Designing a minibinder against an ABM domain-containing protein

The target is an ABM domain-containing protein from Pseudomonadota, with this sequence: MTGGALRASPAAPTYRLRNYNMANNLKTVAIFVARPGKAAELQALLSGMIAPSRAEAGNLRYDLWQDQTDPSRFVLDELYTDGEAVAAHRATPHFQAYASVINDLAERTAVTLNPVAVA

The starting binder is: MTLKEFARERFREYLGDVSELTIDFFVIVVKQEKTPEEFKKVMRNYYEEENVKDIDRAVEVSLKVWLEVKKEQ

Computed backbone of the complex, before any changes:
């Protein structure tokens, strides 16, 4: 229940203002390859991160993807309002719990990215 | 001098140029109740995620700055 008072009728100007304010956004892309026999545990761990990460004030996107042909490979597609939001994400209890076990489950490669040309 | 400004100066002096993300993360973590060993582990995890070239040195400097912050309190 998101409450019936969703911004159902914000004017088009709200849309443009959001785009104007996106100059400081940071993107994180993380690629995981599960260790042998660990793909289900990896998926469970990453899935458990979704709701708490999306609840963070500065999180704009937190989506989990799986490789179309290699079920052991996953990608997190993350977007944050600014660098302070990324730092806050990494300091959360849910991130620290994930960090404590992720290396047992997968190899991880991540990049944090500035906008160059984004909508 | 704010905590963020103090940290930025100390990290620059001891480690050289570091990202603003590192400073922002440090400022958040230093405000948490942690033992020195807990702090080192959190900072090591951070530097591993950022693929920092000399993680041991980065953690050592982070602890040094952390101790300096606690001394000023």

All the structures and binding outcomes we discuss are computed predictions, and none has been measured.

We begin with the variant V27S/E49Y. The binder's V27, on helix 2, has no lasting contact with the target, while E49, on helix 3, lies against target R90, F95 and R108 and forms a salt bridge with R108. The pair is computed to be favorable and becomes the current lead. Y49 gives up the salt bridge but reaches target Y98 and A99, with a hydrogen bond to Y98 and a backbone hydrogen bond to R108. S27 stays off the interface, so the tyrosine may be responsible, though this variant cannot separate the edits.

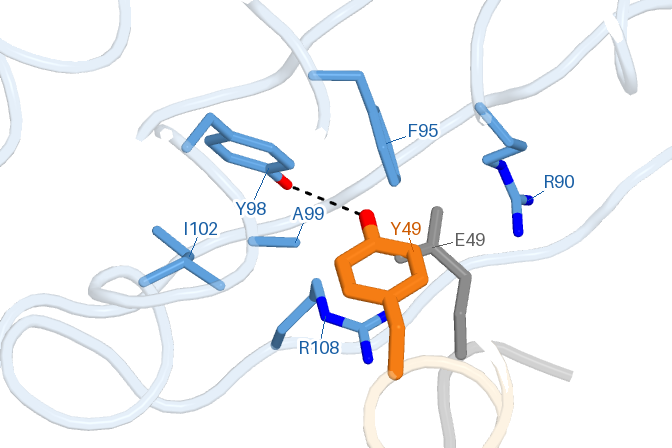
E49Y is shown with the old side chain in gray, the new one in orange, and target residues including R90, Y98 and R108 in blue. In every panel, a dashed line is a polar contact in that particular model; a bond that most other predictions lack is treated as absent in the text.

Next, V42E changes a helix 3 valine that only grazes target Q96. The edit is predicted to be harmless but brings no gain, so we keep valine. The glutamate rests more fully against Q96, a contact that apparently adds little.

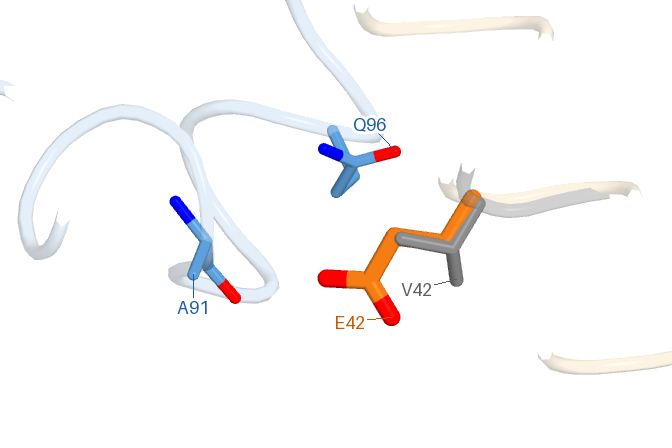
V42E is shown beside target A91 and Q96.

Y49W replaces the binder tyrosine that sits among target R90, F95, Y98, A99 and R108. The modelled interface deteriorates. Tryptophan keeps those neighbors and also touches I102, but the hydrogen bonds to Y98 and R108 are gone. Extra bulk seems a poor substitute for polar contacts here.

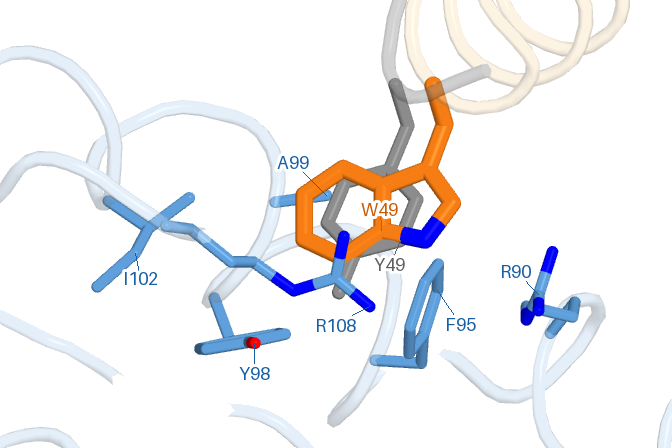
Y49W is shown among target F95, Y98, I102 and R108.

On helix 2, I28F alters an isoleucine resting on target A87 and A88. This is a predicted loss. The ring extends to target A91, but binder L21 loses target A87 and binder D24 no longer lies against target E84. Perhaps a rigid ring is hard to seat between these helices without disturbing its neighbors.

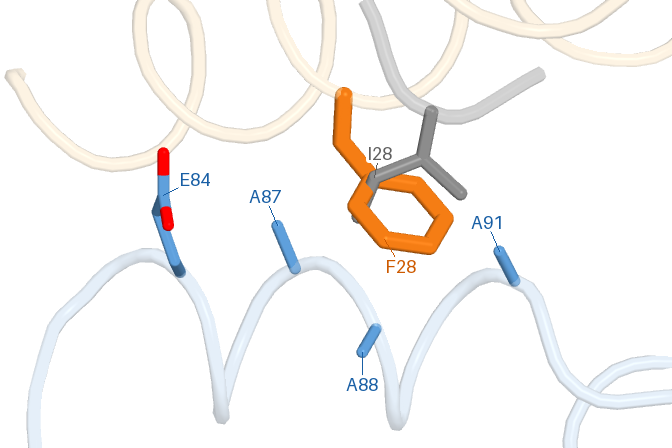
I28F is shown facing target E84, A87, A88 and A91.

Now consider E50W, at a helix 3 glutamate that forms a salt bridge with target R90. It is computed to be strongly unfavorable. The variant cannot be placed reliably on the target, so we have no new contacts to interpret. Losing the charge pair, adding a bulky ring, or both could be the cause.

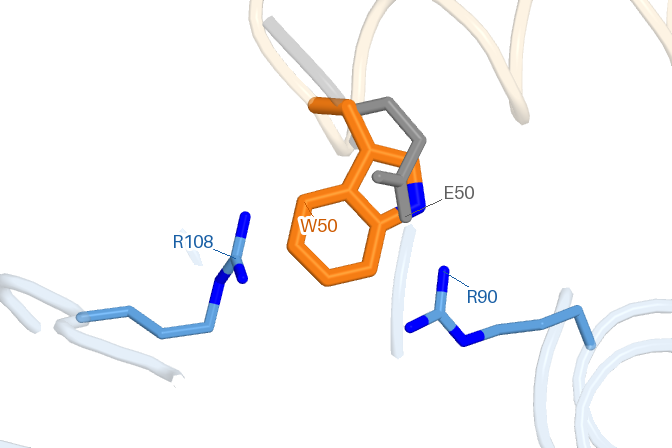
E50W is shown near target R90 and R108, with the variant laid onto the earlier design's pose.

F25I/I28V changes helix 2, where F25 touches target R90 and A91, and I28 touches A87 and A88. Together the edits are predicted to be harmful. I25 meets A87 and R90 but misses A91, and V28 retains only A87. The smaller side chains probably cover the target helix less well, although we cannot say which matters more.

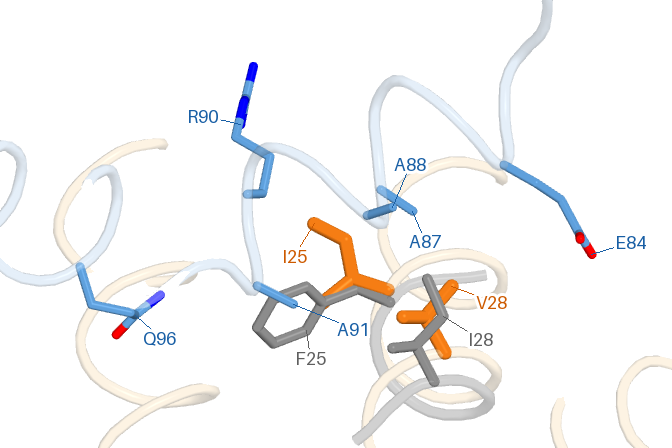
F25I and I28V are shown against target A87, A88, R90 and A91.

E20D/Y49E edits a helix 2 glutamate with no stable target contact, along with the binder tyrosine that hydrogen bonds to target Y98. The result is a predicted loss. E49 recovers the salt bridge with target R108 but lets go of Y98 and A99. This agrees with our first variant in suggesting that tyrosine suits the site better than glutamate, though again another edit comes along.

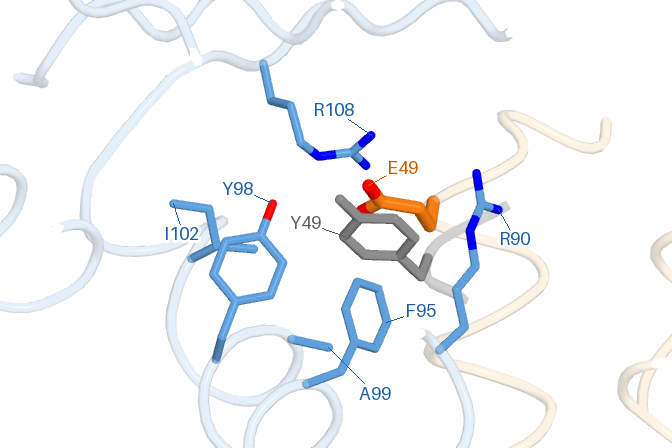
Y49E is shown with target R90, F95, Y98 and R108.

With D24L we change a helix 2 aspartate that lies against target E84, another acidic residue. The modelled interface improves, and this variant becomes the current lead. Leucine touches both G83 and E84 of the target. It likely relieves repulsion between negative charges while adding some nonpolar contact.

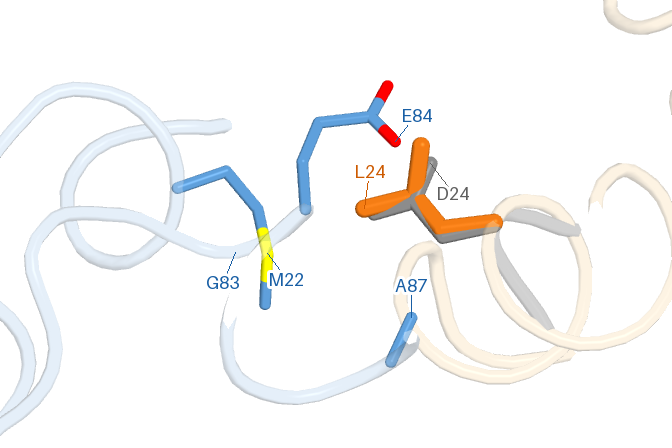
D24L is shown near target M22, G83, E84 and A87.

Y49D takes us back to the binder tyrosine, which in the current lead contacts target R90, F95, Y98, A99, I102 and R108 and retains its hydrogen bonds. We see a large predicted gain, and the edit is carried forward. Aspartate forms a salt bridge with R108 and touches target A110. Meanwhile, binder L21, F25 and I28 pick up target G83, A87 and A91, respectively. A plausible reading is that this short acid pairs with the arginine while letting helix 2 settle more closely than the longer side chains allow.

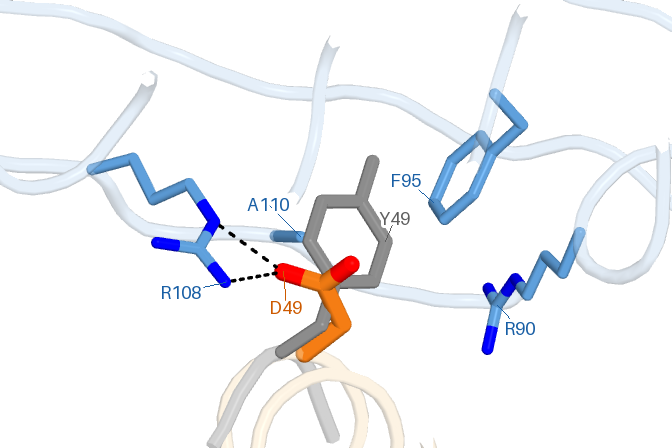
Y49D is shown with target R90, F95, R108 and A110, with the old binder laid onto the new pose.

In K4E/K34L, the helix 1 residue K4 starts in a salt bridge with target E84, and the loop residue K34 just brushes target Q96. The combination is predicted to be very harmful. The binder shifts, E4 sits near the like charge of E84, and L34 makes no lasting contact. Binder E48 also loses its bonds to target N103 and R108. The charge reversal is a reasonable suspect, but it is not tested alone.

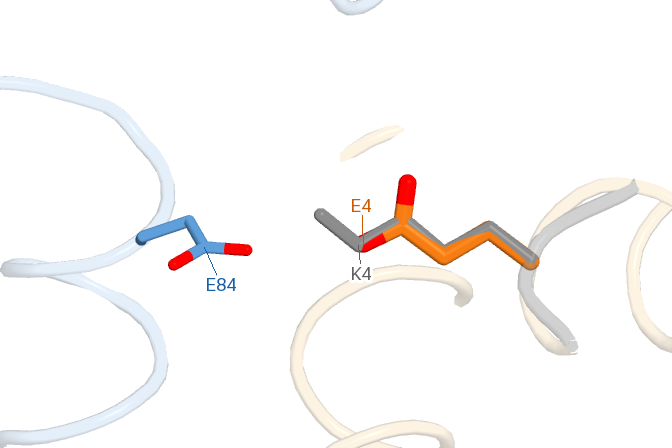
K4E is shown beside target E84, with the old binder laid onto the new pose.

R10K/Q32M involves a helix 1 arginine with no persistent target contact and a loop glutamine that hydrogen bonds to the backbone of target A91. Here the modelled interface deteriorates sharply. K10 remains out of contact, and M32 touches A91 without the hydrogen bond. Helix 3 also loses contacts with target A99, N103 and A110. The missing amide may explain this, though R10K could contribute.

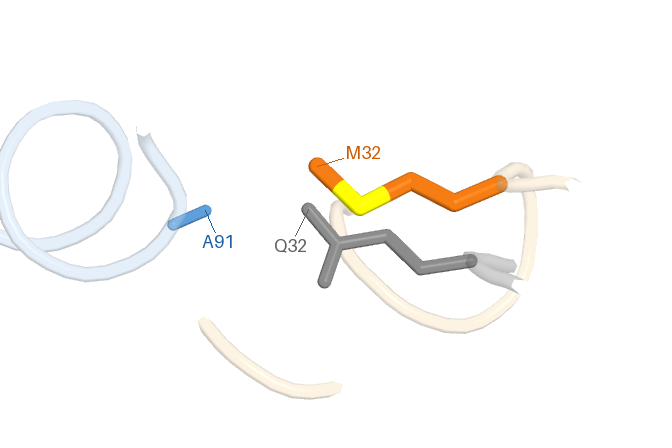
Q32M is shown next to target A91.

E9Q/F25H pairs an edit on helix 1, off the interface, with one at the binder phenylalanine covering target A87, R90 and A91. The predicted loss is large. Q9 does not engage the target, and H25 keeps A87 and R90 but loses A91. A smaller, more polar ring may suit this alanine-rich surface poorly, although the share due to E9Q is unknown.

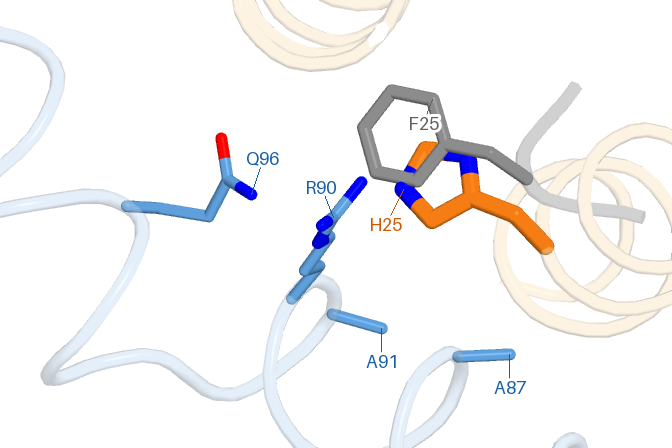
F25H is shown with target A87, R90, A91 and Q96.

Q32W changes only the binder glutamine that bonds to the backbone of target A91. It is computed to be highly unfavorable. Tryptophan lies against target A91 and Q96, but the hydrogen bond disappears and helix 2 loses contacts at target G83, A87 and A88. Taken with the methionine variant, this suggests that nonpolar contact cannot replace the glutamine's bond.

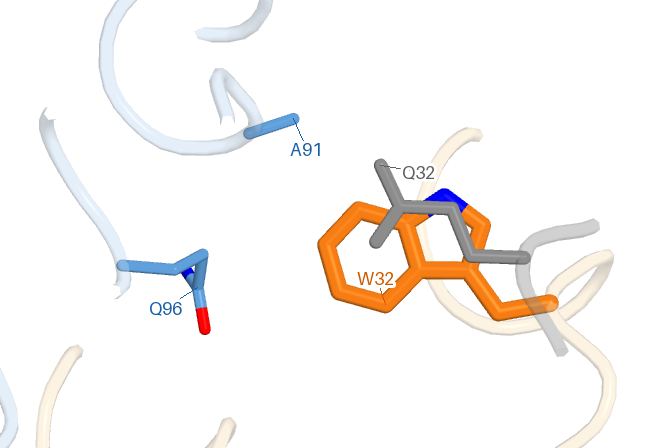
Q32W is shown beside target A91 and Q96.

On helix 3, E48L/D49E alters neighboring acids that both form salt bridges with target R108. E48 also hydrogen bonds to target N103, and D49 touches target A110. The outcome is a large predicted loss. L48 only skims N103, while E49 keeps a bridge to R108 and lies against target R90 and F95 instead of A110. Binder Q32 loses its backbone bond as well. Removing one acid and lengthening the other may each disturb the fit.

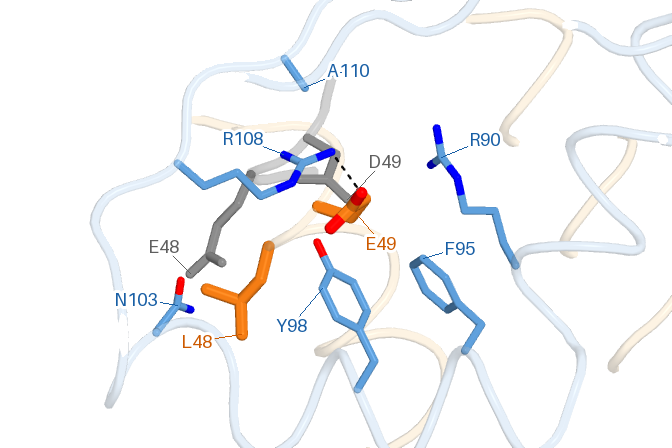
E48L and D49E are shown among target R90, F95, N103, R108 and A110.

I28M revisits the binder isoleucine, now in contact with target A87, A88 and A91. The modelled interface is essentially unchanged, and isoleucine stays. Methionine holds the same partners and also reaches target E84. Its flexibility may let it fit where the rigid phenylalanine fits less easily.

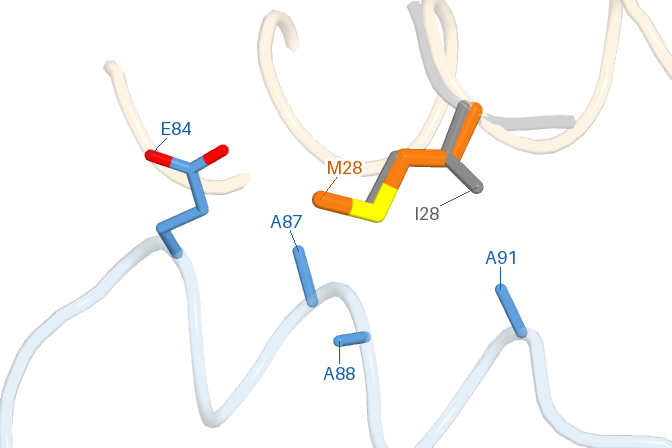
I28M is shown against target E84, A87, A88 and A91.

N51G edits a binder loop asparagine that hydrogen bonds to the backbone of target A110. This is predicted to be severely harmful. Glycine has no stable contact with the target, and the binder moves, losing contacts on helices 2 and 3. The asparagine probably anchors the loop to the target strand, and glycine may also loosen the loop itself.

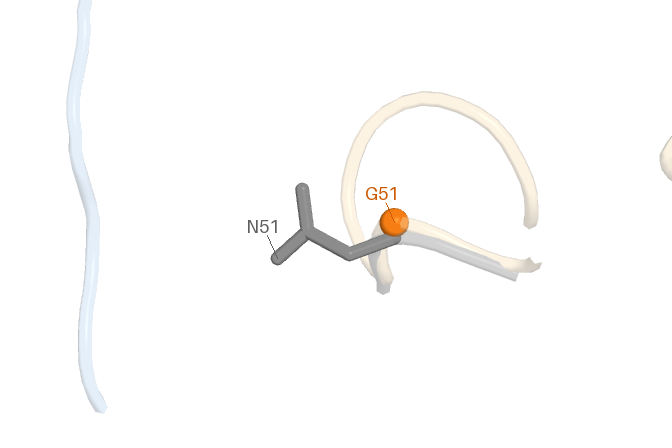
N51G is shown with the old binder laid onto the new pose and no target residue near enough to draw.

The best design overall carries D24L/V27S/E49D and represents a large predicted gain over the start. Its sequence is: MTLKEFARERFREYLGDVSELTILFFSIVVKQEKTPEEFKKVMRNYYEDENVKDIDRAVEVSLKVWLEVKKEQ

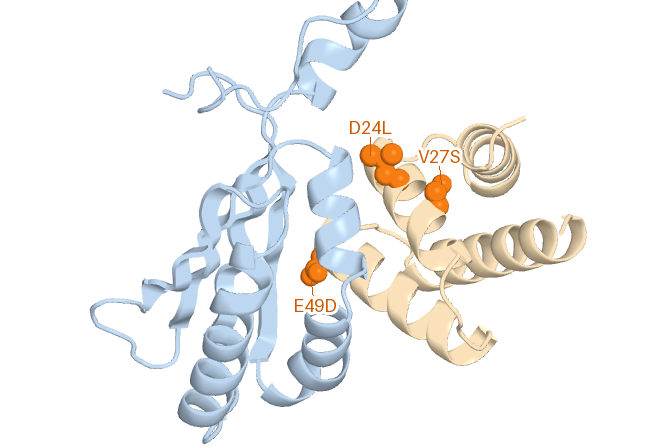
The final complex is shown with the target in pale blue, the binder in pale orange, and the side chains changed by D24L/V27S/E49D as orange spheres.

So what does this target want from a binder? Along the target helix from G83 to A91, the predictions favor a nonpolar face made of binder L21, L24, F25 and I28. Leucine is preferred to aspartate at position 24, next to target E84, while binder K4 supplies the complementary charge. Position 28 accepts isoleucine or methionine but fares worse with phenylalanine. Smaller residues at 25 and 28 appear only in paired edits, all of them predicted losses.

Around target R90 and R108, the predictions favor acids at binder positions 48, 49 and 50. Length seems to matter at 49, where the short aspartate does best even though aromatic rings touch more of the target. They also favor keeping the binder's loop amides, Q32 and N51, which bond to the target backbone at A91 and A110. The changes to avoid, on these predictions, are placing negative charge beside target E84, swapping the acids at binder 48 or 50 for hydrophobic residues, and giving up those backbone hydrogen bonds.